Substitutions in a nanobody against cysteine dioxygenase

The target is a cysteine dioxygenase from Actinomycetes, a member of the enzyme family that oxidizes cysteine to cysteine sulfinic acid.

Target sequence: MSPRRRRHALPLAQLVEQATCVAEQVRAELHSVHADPDERWHVRLHHDADVDVWLISWTEEQGTQLHGHGGSSGAFTVVAGELDELVWDPAARELEESTRTRGDVVAFGPGYVHDVRNTREATAVSVHVYSPPLERMDFFDVERGSDGADQLVRLAHVWSDDPEIAAPESVRGPAAGRVAS

The site lies mostly on beta strands and neighbouring loops, including the target's stretches around Gln65, Leu86, Asp115, Asp141 and His157. The binder is a nanobody of 125 residues, numbered sequentially along its chain, with three binding loops, CDR1 to CDR3.

Starting design: QVQLVESGGGLVQAGGSLRLSCAASGRTKGIYAMGWFRQAPGKEREFVAAIYWFTDYTYYADSVKGRFTISRDNAKNTVYLQMNSLKPEDTAVYYCAALKGRSYYSTTEEDYDYWGQGTQVTVSS

A model of the two together, with the target as the first chain:
């Protein structure tokens, strides 16, 4: 068994600061933003040993599946528009819904499981920061348990550096581990 | 709006096989799972099988595990249910359903957004 090298993980406060700073740069038009109604548009703005930074646009009905971030911590912030987020609460054993609006910042640790979607006609834009850099995703379902509480069910692992992998028909990639489109 | 059309139903003897198809058309973006449900005469509709669109992960009701296989063809927006070792208890109208906008509760009928008209499967003893 080969030894595994762990990358340096930045503190959540630094991830929040980076997401906020990049969001300000996007609002100042220092980064080009595009949108594609057929495939969730995204670009990696920065990547090093400790962190990567992604800029994502979401047209109407674009979203993710319920997923985890492969052990990375992160932060994301909404630059424009609105996003609905569902978050798995393991203590309450339920999904919690939030609407994320311009300027909201969400910071999270390695076990965070969520689903993000734009249910509005207006395109949303968000900045996502991961530390260590995002290298894999886990996907989940929820089942109603016989004991009356919901259960989080892991479906698959996907090795990808495409953050927040989106709707199946527009974000079908090849095998895990390749750069997504 | 998504339209679902089932096909492949019919009459078959116990121990036989059938393959059901469900073609999805219309605004199919955002479909995260498709499933099969069935309703026997005088009974409530029940879950049979589901497949996640992105990962191809599958679920089965206990009563059909090992006998039924759900699969899909993304190029055709089509889901299949291969039914083997059929029993008279499998007699029902089989419905295809699509889960759009959410990727959870794939076994819960109330959470599915779109439904087909159903196809009859009759298994004679």
């Amino acid at each position: 068994m080969s030894p595994r090298r762990r990358r340096h993980a930045l503190p959540l406060a630094q991830l929040v600061e980076q997401a906020t700073c990049v969001a300000e740069q996007v609002r100042a038009e220092l980064h080009s933003v595009h949108a594609d109604p057929d495939e969730r548009w995204h670009v990696r703005l920065h990547h090093d040993a400790d962190v990567d930074v992604w800029l994502i646009s979401w047209t109407e009905e674009q979203g993710t599946q319920l997923h985890g971030h492969g052990g990375s911590s992160g932060a994301f912030t909404v630059v424009a528009g609105e996003l609905d987020e569902l978050v798995w609460d393991p203590a309450a054993r339920e999904l919690e819904e939030s609407t994320r609006t311009r300027g909201d910042v969400v910071a999270f640790g390695p076990g965070y499981v969520h689903d993000v979607r734009n249910t509005r006609e207006a395109t949303a834009v968000s900045v996502h920061v991961y530390s260590p850099p995002l290298e894999r995703m886990d996907f989940f379902d929820v089942e109603r348990g016989s004991d009356g509480a919901d259960q989080l069910v892991r479906l698959a692992h996907v090795w990808s550096d495409d953050p927040e992998i989106a709707a199946p028909e527009s974000v079908r990639g090849p095998a895990a581990g390749r750069v997504a489109s | 709006q998504v339209q679902l059309v089932e096909s492949g139903g019919g009459l078959v003897q116990a121990g036989g096989s059938l393959r059901l198809s469900c073609a999805a058309s219309g605004r199919t973006k955002g479909i995260y799972a498709m499933g099969w449900f069935r309703q026997a005469p005088g009974k409530e509709r029940e879950f049979v099988a589901a497949i996640y669109w992105f990962t191809d992960y599958t679920y089965y009701a206990d009563s059909v595990k090992g006998r039924f296989t759900i699969s899909r063809d993304n190029a055709k927006n089509t889901v299949y249910l291969q039914m083997n070792s059929l029993k008279p208890e499998d007699t029902a109208v089989y419905y295809c359903a699509a889960l759009k906008g959410r990727s959870y509760y794939s076994t819960t009928e109330e959470d599915y957004d779109y439904w087909g008209q159903g196809t009859q499967v009759t298994v004679s003893s």

All structures and binding changes here are computational predictions, not observations. Each trial alters the best design so far, called the current lead. The first lead is the starting design, which cannot be placed on the target with confidence.

Trial 1. Does changing Arg27 to Gln and Ile31 to Ala in CDR1, with Tyr104 to Asn in CDR3, give the binder better affinity than the current lead? Result: No, predicted affinity is poorer. The substitutions remove a positive charge and shrink two bulky side chains. Neither design has a reliable placement, so contacts cannot explain the loss. The starting design remains the lead.

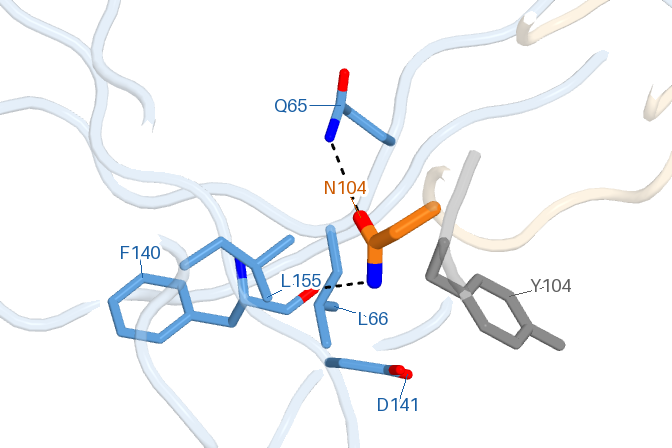
The binder's Tyr104 to Asn, with the old binder laid onto the new pose, shows the old side chain in gray, the new in orange and target residues including Gln65, Leu66 and Asp141 in blue. Only one of the repeated predictions is pictured each time, with dashes for its possible hydrogen bonds; the text follows the consensus of the predictions, so the two can differ.

Trial 2. How would binding shift if the binder took on Tyr59 to Leu in CDR2 and Tyr105 to Trp in CDR3? Result: It is predicted to weaken. One ring gives way to a branched chain and the other grows, with both hydroxyls lost. The placement is still too uncertain to suggest a cause, and both tyrosines stay.

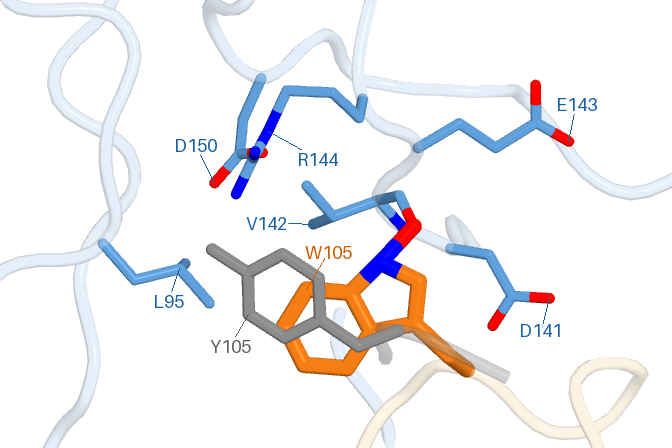
The binder's Tyr105 to Trp is shown with the target's Val142, Glu143, Arg144 and Asp150.

Trial 3. Should Lys29 to Arg in CDR1, with Phe54 to Leu and Thr55 to Ile in CDR2, be considered a gain-of-binding variant? Result: Yes, it gains predicted binding. The binder now has a credible placement. Arg29 forms a salt bridge with the target's Asp38, hydrogen bonds to the backbone of Pro37 and lies against Pro37 and Glu61. Leu54 rests on the target's Thr64 and Gln65, and Ile55 on Gln65, Phe139 and His157. Nonpolar isoleucine plausibly suits those rings better than threonine, though the three substitutions share the credit. This becomes the current lead.

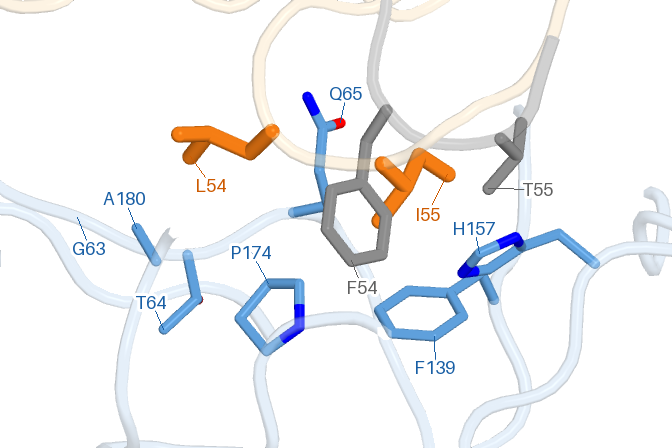
The binder's Phe54 to Leu and Thr55 to Ile are shown with the target's Thr64, Gln65, Phe139 and His157.

Trial 4. Does returning Arg29 to Lys improve the binder's affinity? Result: No, predicted affinity is about equal. Lysine loses the salt bridge and hydrogen bond, and only grazes the target's Pro37, Glu60 and Glu61. The binder's Leu54 also slips off the target's Gln65. Arginine's bonds thus seem to add little, which points to the CDR2 pair as the likelier source of the previous gain. The lead keeps Arg29.

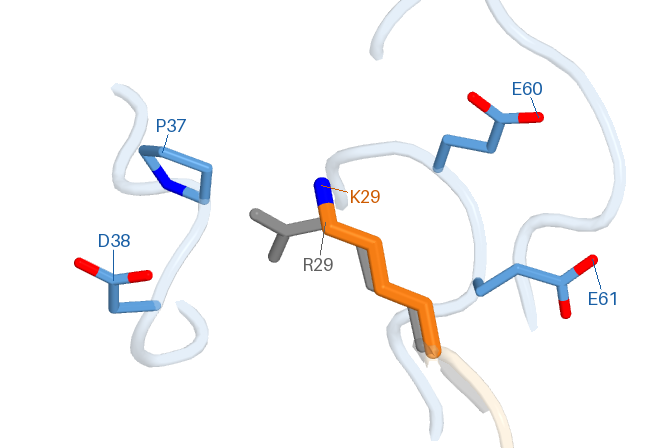
The binder's Arg29 to Lys is shown with the target's Pro37, Asp38, Glu60 and Glu61.

Trial 5. What would happen to binding with Tyr52 to His in CDR2? Result: It is predicted to weaken sharply. Tyr52 lies against the target's Gln65 and hydrogen bonds to Asp141, whereas with histidine the binder no longer has a dependable placement. A smaller, more polar ring probably fills this space poorly. The substitution is dropped.

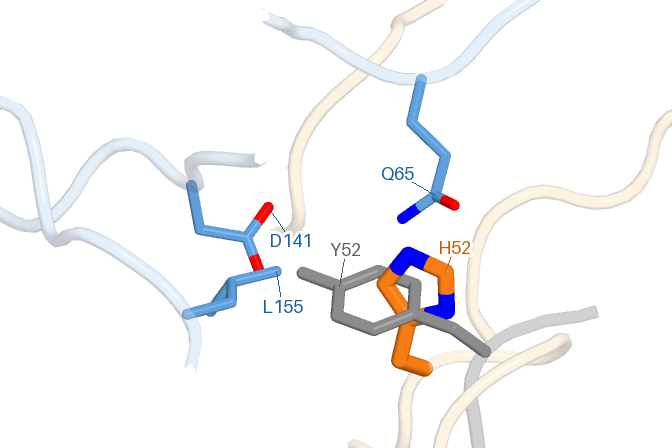
The binder's Tyr52 to His is shown with the target's Gln65, Asp141 and Leu155.

Trial 6. Is Leu54 to Arg and Asp56 to Gly in CDR2, with Tyr105 to Arg in CDR3, a gain-of-binding combination? Result: No, predicted binding is neutral. Position 54 trades the target's Thr64 and Gln65 for contact with Gly63, including a hydrogen bond to its backbone. Position 56 loses a faint touch on the target's His157. Position 105 moves from the target's Glu143 to Val142 and forms a salt bridge with Asp150, though near the like-charged Arg144. Elsewhere, the binder's Tyr52 and Tyr57 gain packing, while its Arg102 loses a salt bridge to the target's Asp115. Gains and losses may cancel, and the lead is unchanged.

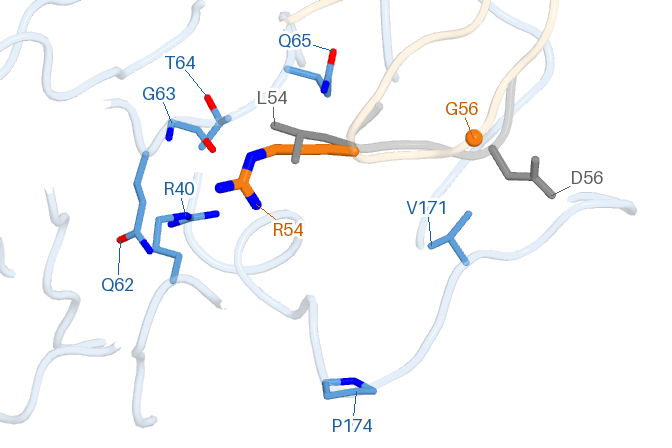
The binder's Leu54 to Arg and Asp56 to Gly are shown with the target's Gly63, Thr64 and Gln65.

Trial 7. Do Gly101 to Trp and Ser106 to Ala, both in CDR3, give better affinity than the current lead has? Result: Yes, predicted affinity is better. Gly101 has no lasting contact, but Trp101 spreads across the target's Asp84, Leu86, Asp115, Arg117 and Thr119 and hydrogen bonds to Asp115. Its broad ring can cover nonpolar surface while its NH serves an acid. Position 106 makes no consistent contact before or after. The binder's Arg102 leaves the target's Leu86 and gains a salt bridge to Asp84. The contacts point to tryptophan, although this trial does not isolate it. Both substitutions are carried forward.

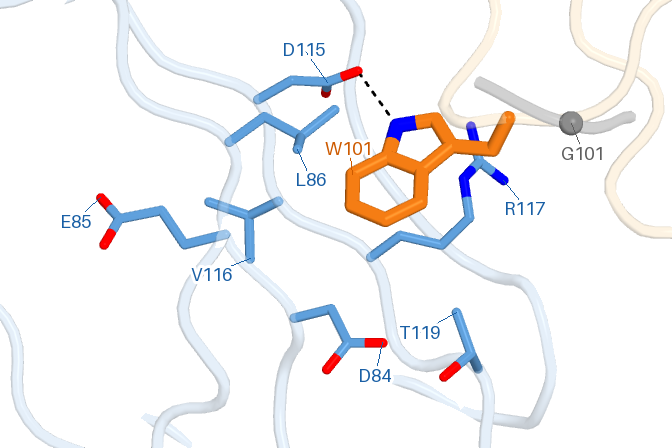
The binder's Gly101 to Trp is shown with the target's Asp84, Leu86, Asp115, Arg117 and Thr119.

Trial 8. How would binding respond to Tyr52 to Phe in CDR2 together with Tyr105 to Arg in CDR3? Result: It is predicted to strengthen. Phe52 gives up the hydrogen bond to the target's Asp141 but nestles against Gln65, Asp141 and Leu155. Taken with the histidine result, this suggests that the six-membered ring matters more than the hydroxyl. Arg105 keeps tyrosine's contacts with the target's Val142 and Glu143 and replaces a hydrogen bond to Asp150 with a salt bridge, despite Arg144 nearby. Either substitution could supply the gain, and both enter the lead.

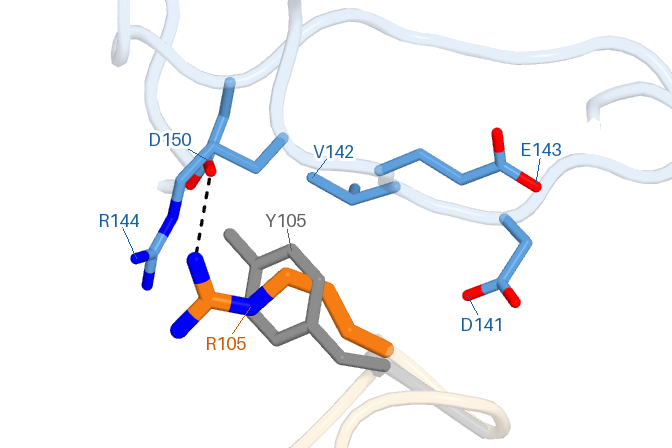
The binder's Tyr105 to Arg is shown with the target's Val142, Glu143, Arg144 and Asp150.

Trial 9. Should Gly30 to Ser, Ile31 to Thr and Tyr32 to Lys, all in CDR1, count as a gain-of-binding variant? Result: Yes, it gains binding in the prediction. Position 30 still only brushes the target's Glu61, and position 31 still has no lasting contact. Tyr32 lies against the target's Gln65 and hydrogen bonds to it, while Lys32 just skims Gln65 and Asp115. The binder shifts, and the backbone of its Arg29 gains a hydrogen bond to the target's Arg117. The substituted residues' own contacts do not explain the gain, which may come from the new seating. All three are kept.

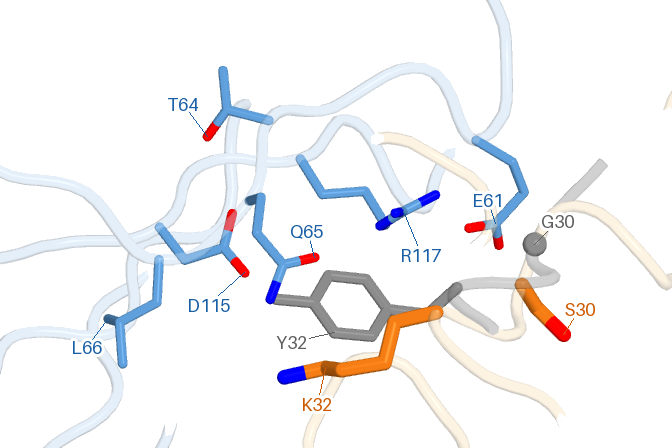
The binder's Tyr32 to Lys and Gly30 to Ser are shown with the target's Glu61, Gln65, Asp115 and Arg117.

Trial 10. Do Leu54 to Arg in CDR2 and Trp101 to His in CDR3 raise affinity above that of the current lead? Result: No, predicted affinity is far poorer. Position 54 has only glancing contacts either way. Of tryptophan's broad footprint, His101 keeps just the target's Arg117, to which it hydrogen bonds. The binder shifts, and new contacts from its Arg27 and Tyr104 do not compensate. Since Arg54 was part of a neutral combination earlier, the smaller ring at 101 is the likelier cause. Neither substitution is kept.

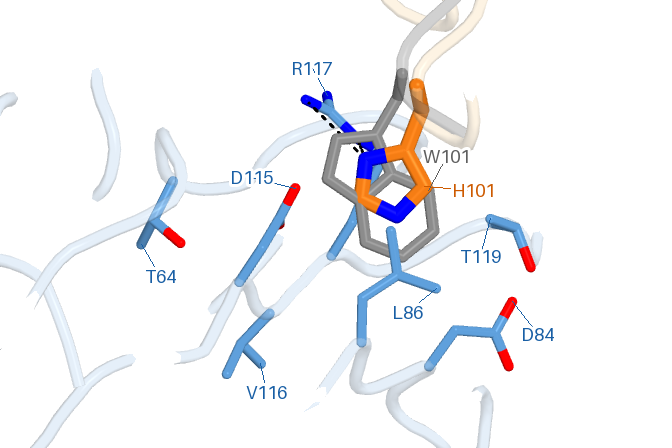
The binder's Trp101 to His is shown with the target's Asp84, Leu86, Asp115 and Arg117.

Trial 11. How would binding shift with Trp101 to Tyr alone? Result: It is predicted to weaken greatly. Tyrosine still reaches the target's Leu86, Asp115 and Arg117, but loses Asp84, Val116, Thr119 and the hydrogen bond to Asp115. This isolates the position: an aromatic ring is not enough, and the patch seems to need tryptophan's breadth, its NH or both. Trp101 stays.

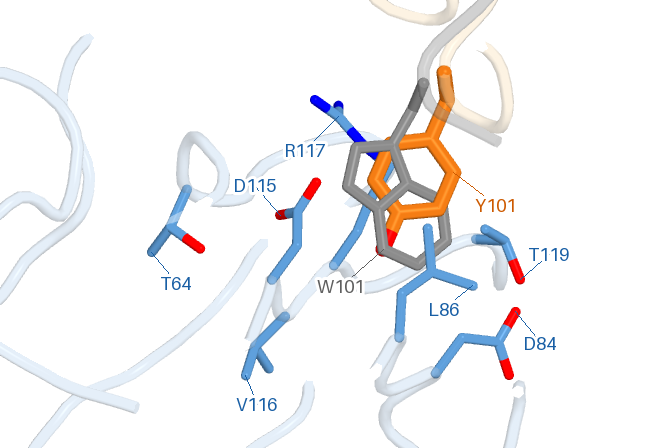
The binder's Trp101 to Tyr is shown with the target's Asp84, Leu86, Asp115, Val116, Arg117 and Thr119.

Trial 12. Is Arg102 to His in CDR3 a gain-of-binding variant? Result: No, it loses predicted binding. Arginine forms salt bridges with the target's Asp84 and Glu97, whereas the shorter, mostly uncharged histidine makes only a hydrogen bond to Glu97. As the binder shifts, its Lys32 gains a salt bridge to the target's Asp115, but Trp101 loses its hydrogen bond there. The two acids appear to favor a long, positive side chain, and the lead keeps Arg102.

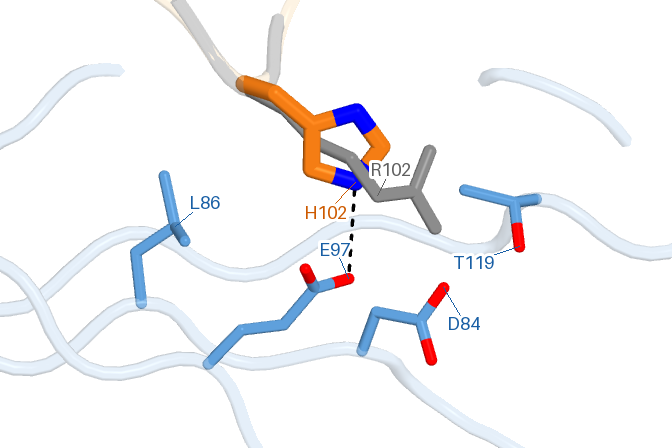
The binder's Arg102 to His is shown with the target's Asp84 and Glu97.

Trial 13. Does Leu54 to Ile in CDR2 give the binder better affinity? Result: No, predicted affinity is about the same. Leucine lightly touches the target's Gly63, Thr64 and Arg117, while isoleucine settles against Thr64 as the binder shifts. Side chains of equal size and similar chemistry seem interchangeable here. Leu54 stays.

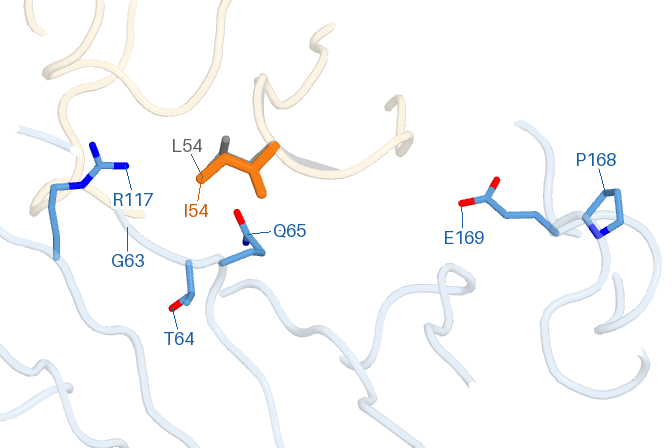
The binder's Leu54 to Ile is shown with the target's Gly63, Thr64 and Arg117.

Trial 14. What would Tyr57 to Ile in CDR2 do to binding? Result: It is predicted to weaken it. Isoleucine keeps tyrosine's contacts with the target's Leu155 and Ala156 and adds His157. However, the binder's Phe52 loses its packing against the target's Asp141, and the backbone of Ala106 loses a hydrogen bond to that same residue. Tyrosine may help hold its neighbours in place, so extra local contact can come at a cost elsewhere. The substitution is dropped.

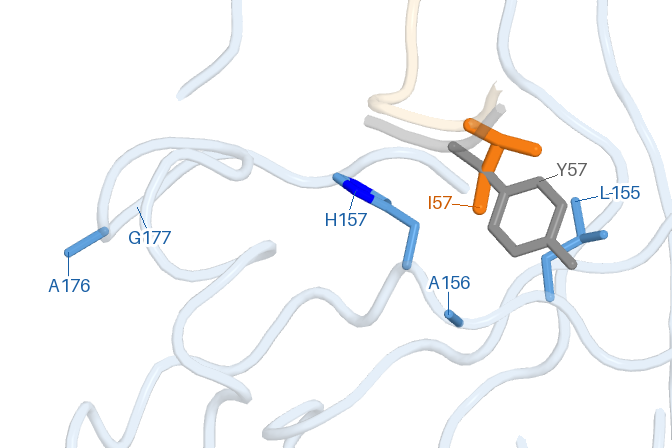
The binder's Tyr57 to Ile is shown with the target's Leu155, Ala156 and His157.

Trial 15. Should Tyr104 to Pro in CDR3 be considered a gain-of-binding variant? Result: Yes, it gains predicted binding. Tyrosine touches the target's Leu95 and Val142, and proline only Val142, so contacts do not account for the gain. Proline restricts the backbone and may hold CDR3 in a shape that fits the site. The substitution is kept.

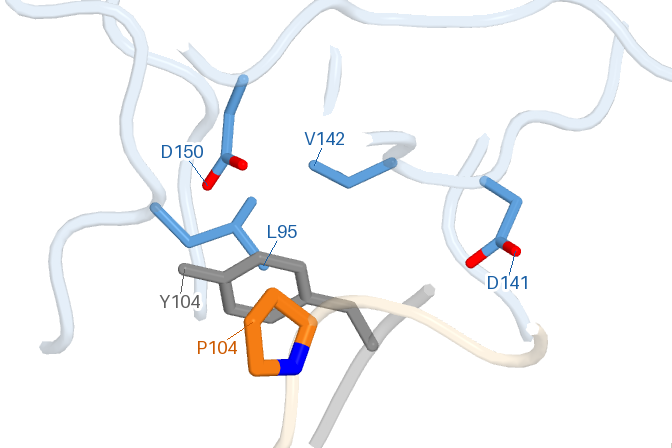
The binder's Tyr104 to Pro is shown with the target's Leu95 and Val142.

The design from trial 15 is the best overall, carrying the substitutions of trials 3, 7, 8, 9 and 15. It is predicted to bind far better than the starting design, with a confidently modelled interface.

Final design: QVQLVESGGGLVQAGGSLRLSCAASGRTRSTKAMGWFRQAPGKEREFVAAIFWLIDYTYYADSVKGRFTISRDNAKNTVYLQMNSLKPEDTAVYYCAALKWRSPRATTEEDYDYWGQGTQVTVSS

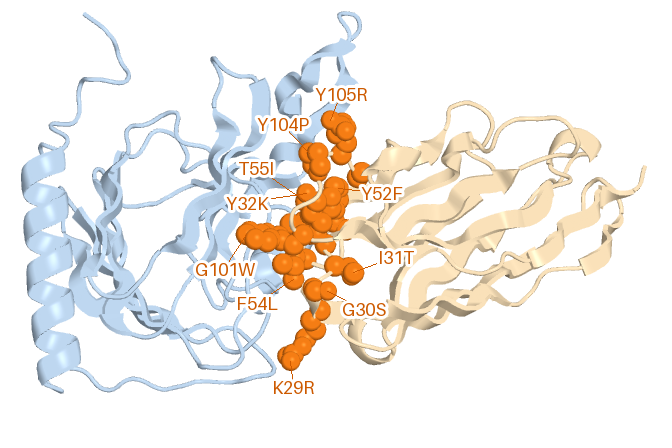
The whole final complex shows the target in pale blue, the binder in pale orange and the side chains that differ from the start as orange spheres.

What does this target want from a binder? The predictions favor an interface carried by CDR3 and CDR2. In CDR3, they favor tryptophan at 101 over the target's Leu86 and Asp115 to Arg117, arginine at 102 between Asp84 and Glu97, and proline at 104 beside Val142. The binder's Arg105 pairs with the target's Asp150, though it was never tested alone.

In CDR2, the predictions favor a six-membered aromatic ring at 52 against the target's Gln65, Asp141 and Leu155, and tyrosine at 57 on Leu155 and Ala156. Position 54 accepts leucine or isoleucine. Ile55, introduced as part of a group, supplies nonpolar contact with the target's Phe139 and His157, and Tyr59 hydrogen bonds to Asp141 and Glu143. Further salt bridges join the binder's Arg27 to the target's Glu60 and Glu61, and the binder's Glu110 to the target's Arg144.

The predictions argue most strongly against a smaller ring at binder position 101 or histidine at 52, and also against histidine at 102 and isoleucine at 57.